Client: The target is a DUF6301 family protein from Micropruina sp.

Target sequence: MTWKAMSAQRAADIVDFWLAAGWPQTPAQVQQLGEGIGWTPDDDEMMENGADGLSEPAVAIVSMPTGETASLNFWVTDIVRDLGDEGEEFLDDQYALVVREGVRRWGEAVLSDSGGRSAQWDHADGARTVVARGKRSVTVDFTTPQYAQVLRELGE

Starting minibinder sequence: MKAKVVKFRLSSGGDSMEVKVYYPEGKEEEAEELVKKYLKKLIKMYGIDEVEEVEPEDIEAKISLPVIVGSHRNVIN

A model of the two together, with the target as the first chain:
């Protein structure tokens, strides 16, 4: 079987879309806006990315207790269940491609390898993007300016 | 200001991740509701089959509402 991934350009375009969206937004507003990038609303304040052919299309919206959106998390790659050397190479390659595109668009990332690999950007408006190479996938977490500020104040 | 942090270890098939929840002292019910909602999403996304909670620790933090800090990475042995 061949694992799929969205292109690095698509992943970065999605982040840029959310950077441009204007915050704060409610989860319901995010669900409506996400239709502009091919995502569809789902139950439990989630969305589905049916546009990129991934094995797991789920997109999570994390909300603050105030009802405002805190973050979005989406998959870049399929979930690689048969990790062997080929699976590891696929994930490493896809991670590197997304990080390279992120550096080109957003500048130098803060890199981490504790518990896995990740690249983090704190954008000019205060939003945060993390591209993570997990054990079985590559993901992106986009954190709104308001919530990212709370994380920074906690030392996170 | 007085707050607490509690940690959850979430597992799926031998892989695990850690989620931290910060909350102001006195906001335990709000934190519990937030955690339940978030865990429901993680179970759906990652197929979580075990959740382990670590006893809360007291901390000093300038927060007025509960905050979840998740890890995007699995724990690597």
């Amino acid at each position: 079987m061949t694992w799929k991934a969205m292109s690095a350009q698509r992943a970065a375009d999605i982040v840029d879309f959310w950077l441009a969206a204007g915050w704060p937004q409610t989860p319901a507003q995010v669900q409506q806006l996400g239709e502009g990038i091919g995502w569809t609303p789902d139950d439990d304040e989630m969305m589905e990315n049916g546009a990129d052919g991934l094995s797991e299309p789920a997109v999570a919206i994390v909300s603050m207790p105030t009802g405002e959106t805190a973050s979005l998390n989406f998959w870049v790659t399929d979930i690689v269940r048969d990790l062997g050397d080929e699976g590891e190479e696929f994930l490493d390659d896809q991670y590197a491609l997304v990080v390279r595109e992120g550096v080109r668009r957003w500048g130098e990332a803060v890199l981490s390898d504790s518990g896995g690999r990740s690249a983090q950007w704190d954008h000019a408006d205060g939003a945060r993007t993390v591209v993570a190479r997990g054990k079985r996938s590559v993901t992106v977490d986009f954190t709104t300016p308001q919530y990212a500020q709370v994380l920074r104040e906690l030392g996170e | 200001m007085k707050a607490k942090v509690v940690k959850f270890r979430l597992s799926s098939g031998g892989d695990s991740m850690e989620v931290k929840v910060y909350y102001p002292e006195g906001k335990e019910e709000e934190a519990e509701e937030l955690v339940k909602k978030y865990l429901k999403k993680l179970i759906k996304m990652y197929g979580i089959d075990e959740v382990e909670e670590v006893e809360p620790e007291d901390i000093e933090a300038k927060i007025s509402l509960p905050v979840i800090v998740g890890s995007h990475r699995n724990v690597i042995n």

Consultant: Every structure and change in binding discussed here is predicted, not measured.

Client: Tell me whether the binder's L42K variant gains or loses affinity.

Consultant: It gains predicted affinity and becomes the current lead. L42, in helix 1, has no lasting target contact. The lysine only grazes target N73, while binder K41 gains packing against target I61. These small changes leave the gain largely unexplained.

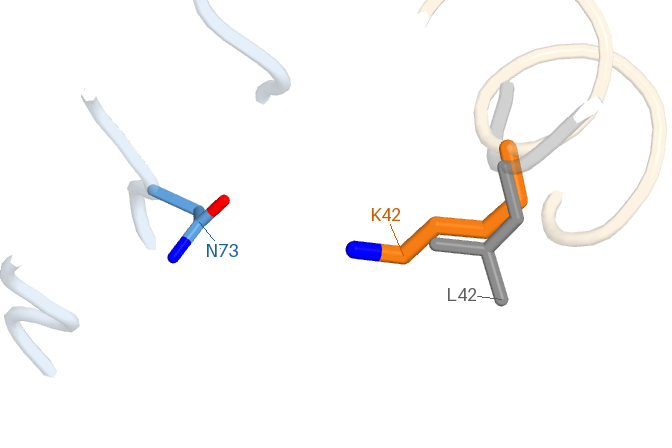
L42K beside target N73, with the old side chain gray, the new one orange and the target blue. Each close-up shows one of several predicted models, with close polar atoms joined by dashes; the description keeps to bonds found in a majority of the models.

Client: What do Y46Q and H72V together do to affinity?

Consultant: They are predicted to lower it. Y46 hydrogen-bonds to target N73 and rests against W75, whereas glutamine merely brushes W75. In a binder loop, valine gives up histidine's packing on target V130. Either loss could be responsible.

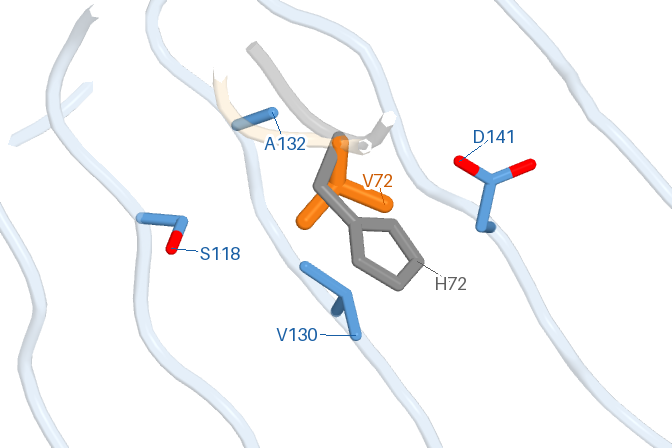
H72V with target S118, V130, A132 and D141.

Client: Is binding preserved, improved or reduced following M45F?

Consultant: Greatly reduced, in the prediction. M45, in helix 1, lies against target A58, A60, N73 and W75. Phenylalanine also reaches V59 and F74, but the binder shifts and its D15 loses salt bridges to target K135 and R136. The rigid ring probably fits poorly where flexible methionine adapts.

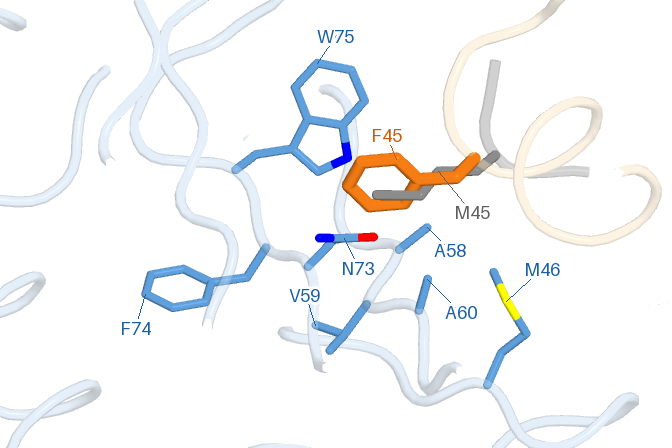
M45F with target A58, A60, N73 and W75.

Client: Is H72P likely to make the binder stickier?

Consultant: No, predicted binding is about the same, so histidine stays. Proline keeps the contact with target V130 and adds A132 and D141, suggesting that its compact ring can stand in here.

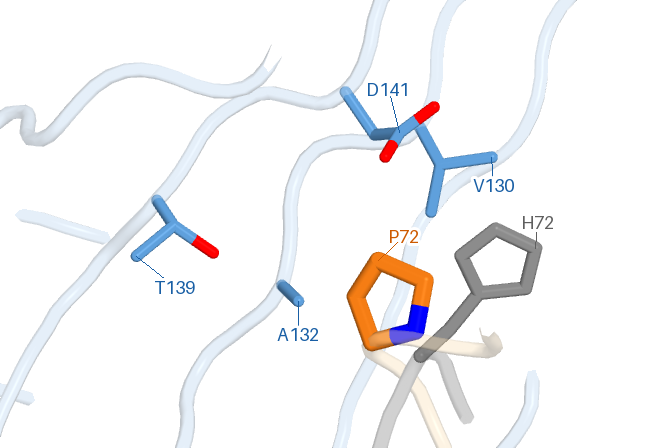
H72P with target V130, A132, T139 and D141.

Client: Should a variant with D15E, Y38K and I63T keep, gain or lose binding?

Consultant: It is expected to lose heavily. In the current lead, D15 pairs with target K135 and R136, Y38 covers target V62, and I63 meets target L154. The variant cannot be placed reliably, so its contacts are unknown, though more polar residues plausibly suit those hydrophobic partners badly.

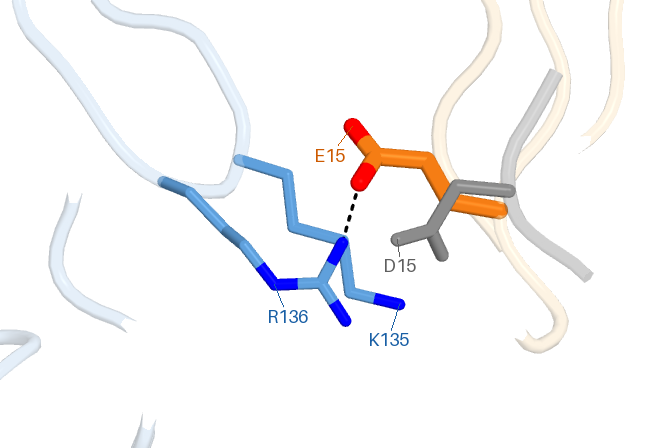
D15E with target K135 and R136.

Client: Does the Y22P variant gain or lose affinity?

Consultant: It loses predicted affinity. Y22, in strand 2, packs against target L154 and E156 and hydrogen-bonds to the latter. Proline retains only a faint touch on L154 and, lacking a backbone NH, may also disturb the strand.

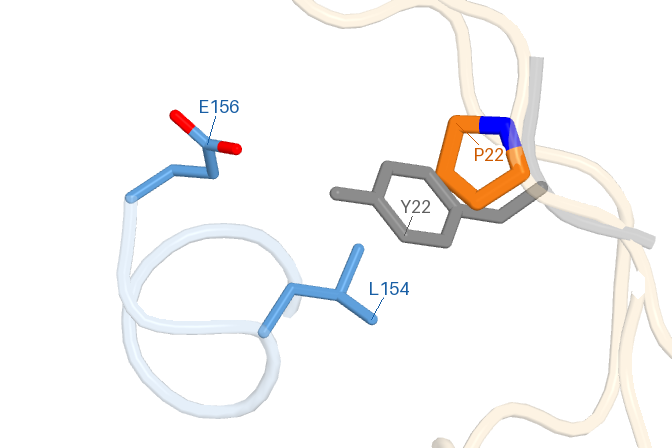
Y22P with target L154 and E156.

Client: What do S12V and R73N do to affinity?

Consultant: They raise it in the prediction, and both join the current lead. Position 12, in strand 1, makes no steady target contact either way. In the loop, asparagine stays against target G115 but drops arginine's packing and hydrogen bond with target S114. The contacts don't explain the gain, and neither mutation is tested alone.

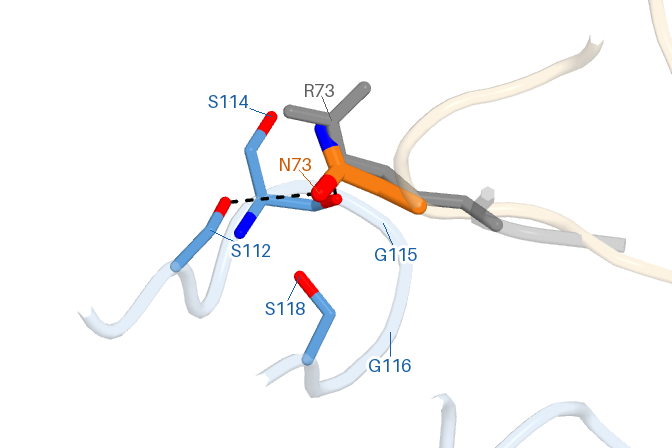
R73N with target S112, S114, G115, G116 and S118.

Client: Is binding preserved, improved or reduced following K40Q and K44E?

Consultant: Predicted binding is sharply reduced. These helix 1 lysines form salt bridges, K40 with target D44 and K44 with target D42. Glutamine loses contact, and glutamate puts a negative charge near D44. This acidic patch appears to need positive partners.

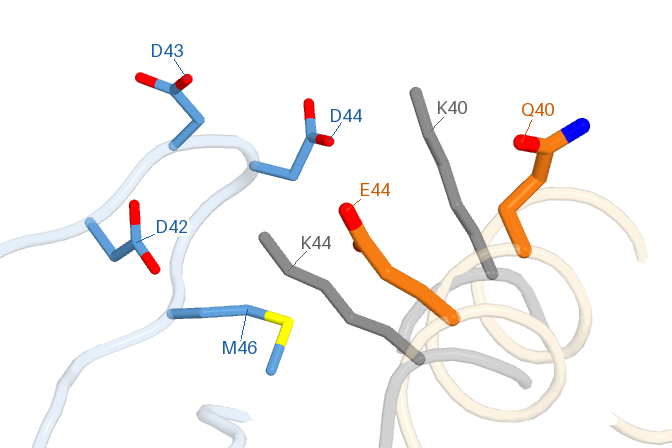
K40Q and K44E with target D42, D43, D44 and M46.

Client: Are K42Y, K44R and P66E likely to make the binder stickier?

Consultant: No, it is predicted to be far less sticky. Arginine keeps the bridge to target D42 and adds one to D44, but tyrosine only skims target V62, and glutamate loses proline's packing against target P65. The binder shifts, and its I63 and L65 lose packing too, perhaps outweighing the added charge pairing.

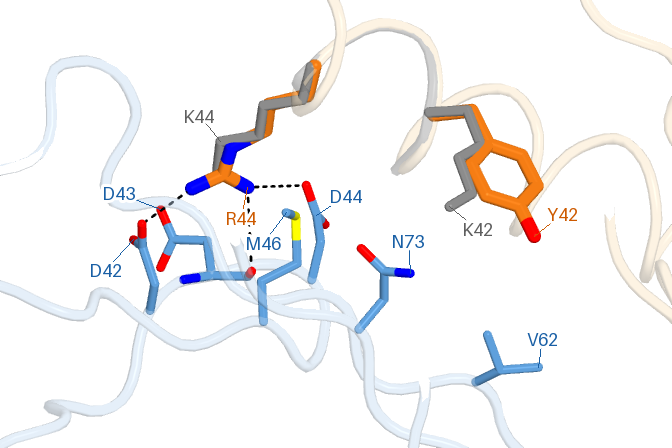
K44R and K42Y with target D42, D44, V62 and N73.

Client: Is the L65I variant expected to keep, gain or lose binding?

Consultant: It is expected to keep it, and the current lead stands. Isoleucine preserves this loop's contact with target P65 and adds T66, so either hydrophobic shape seems acceptable.

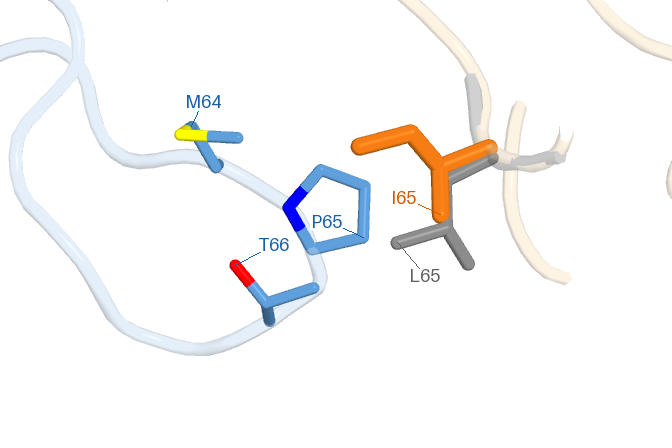
L65I with target M64, P65 and T66.

Client: Tell me whether combining L34Y, G70K and V75E gains or loses affinity.

Consultant: It gains computed affinity, and all three enter the current lead. Leucine, in helix 1, contacts only target P65; tyrosine spreads across S63, M64 and P65, hydrogen-bonding to target Y147 and the S63 backbone. K70 forms a salt bridge with target D141 where glycine has no steady contact. E75 turns a glancing contact into a backbone-to-backbone hydrogen bond with target K135. Any of these could contribute.

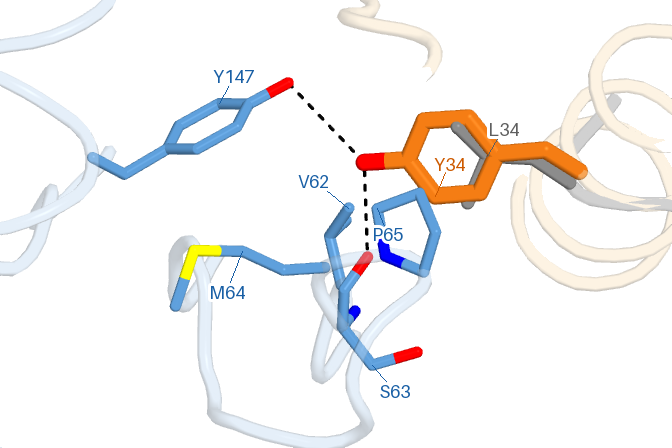
L34Y with target S63, M64, P65 and Y147.

Client: What do I68K, H72F and N77V do to affinity?

Consultant: They lower predicted affinity severely. Beforehand, I68 makes a backbone hydrogen bond to target Y147, H72 sits against target V130 and D141, and N77 against target A132. No dependable arrangement emerges for the variant, so the cause remains open.

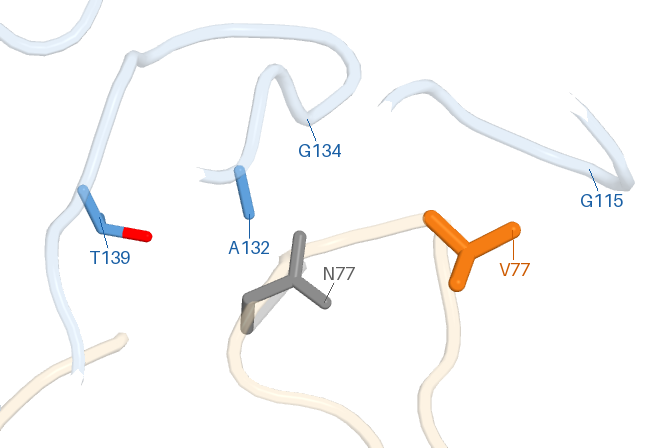
N77V, overlaid on the earlier design's pose, with target G115, A132, G134 and T139.

Client: Is binding preserved, improved or reduced following E53I?

Consultant: Greatly reduced, as modelled. Neither residue at this strand 3 position has a stable target contact, yet the binder moves, breaking hydrogen bonds from its Y34 to target Y147 and its K37 to target S63. The effect is presumably indirect.

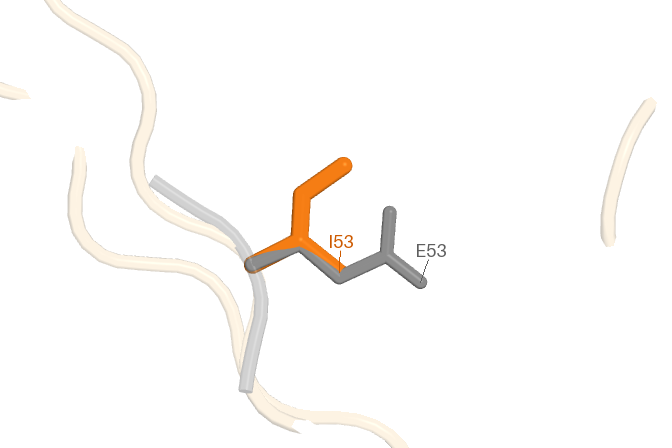
E53I, with no target residue close enough to draw.

Client: Are D15E, Y34L and E75K likely to make the binder stickier?

Consultant: No, much weaker binding is predicted. E15 still pairs with target K135 but loses R136. Leucine forfeits tyrosine's hydrogen bonds, and K75 loses the backbone bond to target K135. This fits a useful role for Y34, though the trial doesn't isolate it.

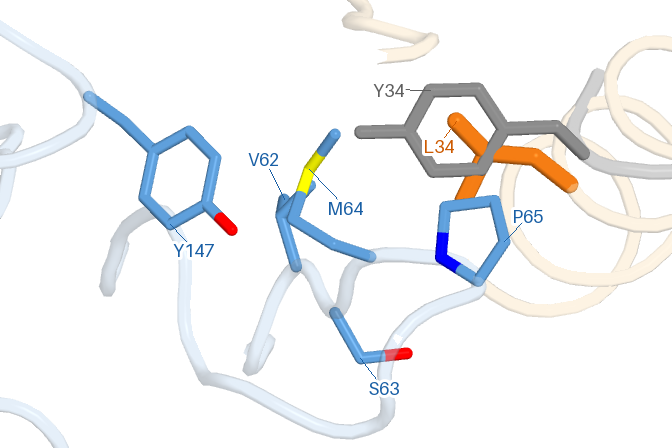
Y34L with target S63, M64, P65 and Y147.

Client: Should the V67W variant keep, gain or lose binding?

Consultant: It is expected to lose a great deal. V67, in strand 5, nestles against target Y147, V150 and L154. Tryptophan lies against target M64 and P65 instead, and binder Y34 and K37 lose hydrogen bonds. It is probably too bulky for valine's niche.

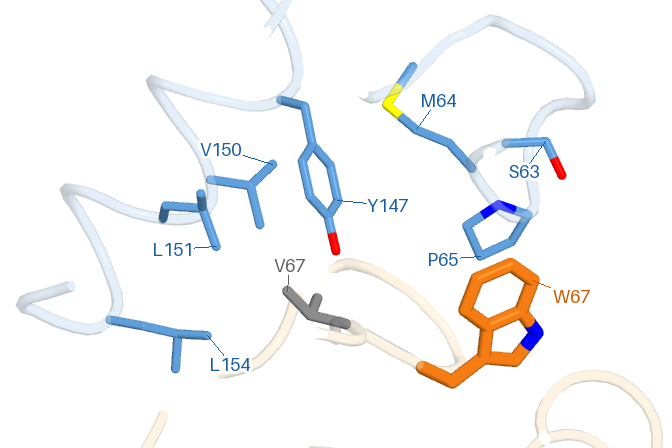
V67W with target M64, P65, Y147, V150 and L154.

Client: Does a variant with H72P and N74S gain or lose affinity?

Consultant: Neither; predicted affinity is about level, and the mutations are not kept. Proline here gives up histidine's packing on target V130 and D141, while serine, like asparagine, hardly reaches target G134. Binder N73 gains contacts with target S114 and G115, which may compensate.

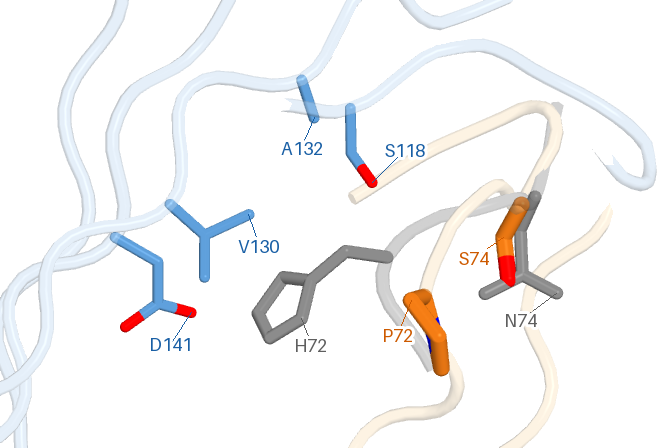
H72P and N74S with target S118, V130, A132 and D141.

Client: Which design is best overall?

Consultant: The one carrying S12V, L34Y, L42K, G70K, R73N and V75E. It is predicted to bind far better than the start, with a confidently modelled interface.

Final sequence: MKAKVVKFRLSVGGDSMEVKVYYPEGKEEEAEEYVKKYLKKKIKMYGIDEVEEVEPEDIEAKISLPVIVKSHNNEIN

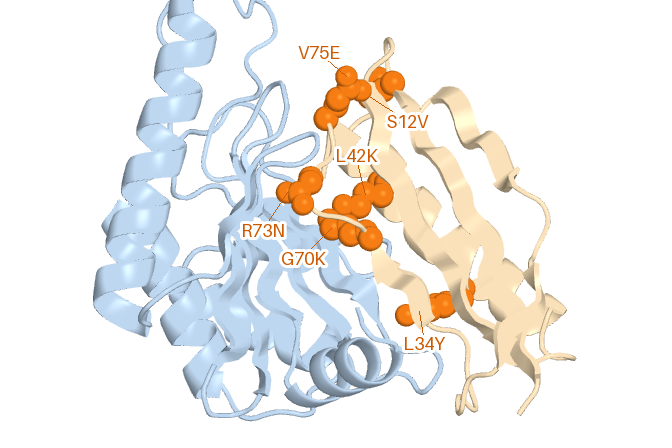
The final complex, with the target pale blue, the binder pale orange and the mutated side chains as orange spheres.

Client: What does this target want from a binder?

Consultant: The predictions favor matched charges: lysines at binder positions 37, 40, 41 and 44 facing the target's acidic stretch around D44 and E45, and aspartate at 15 facing target K135 and R136. For packing, they favor flexible methionine at 45, small hydrophobic valine at 67, and tyrosines at 22 and 46, with nonpolar residues at 63, 65 and 66. Lysine is preferred to leucine at 42. Binder Y34 and K70 add plausible polar links, though their support, like that for D15 and Y46, comes from combined mutations.

They disfavor bulky rings at 45 and 67, proline at 22, and stripping positive charge from helix 1. Even away from the interface, replacing binder E53 with isoleucine carries a large predicted cost.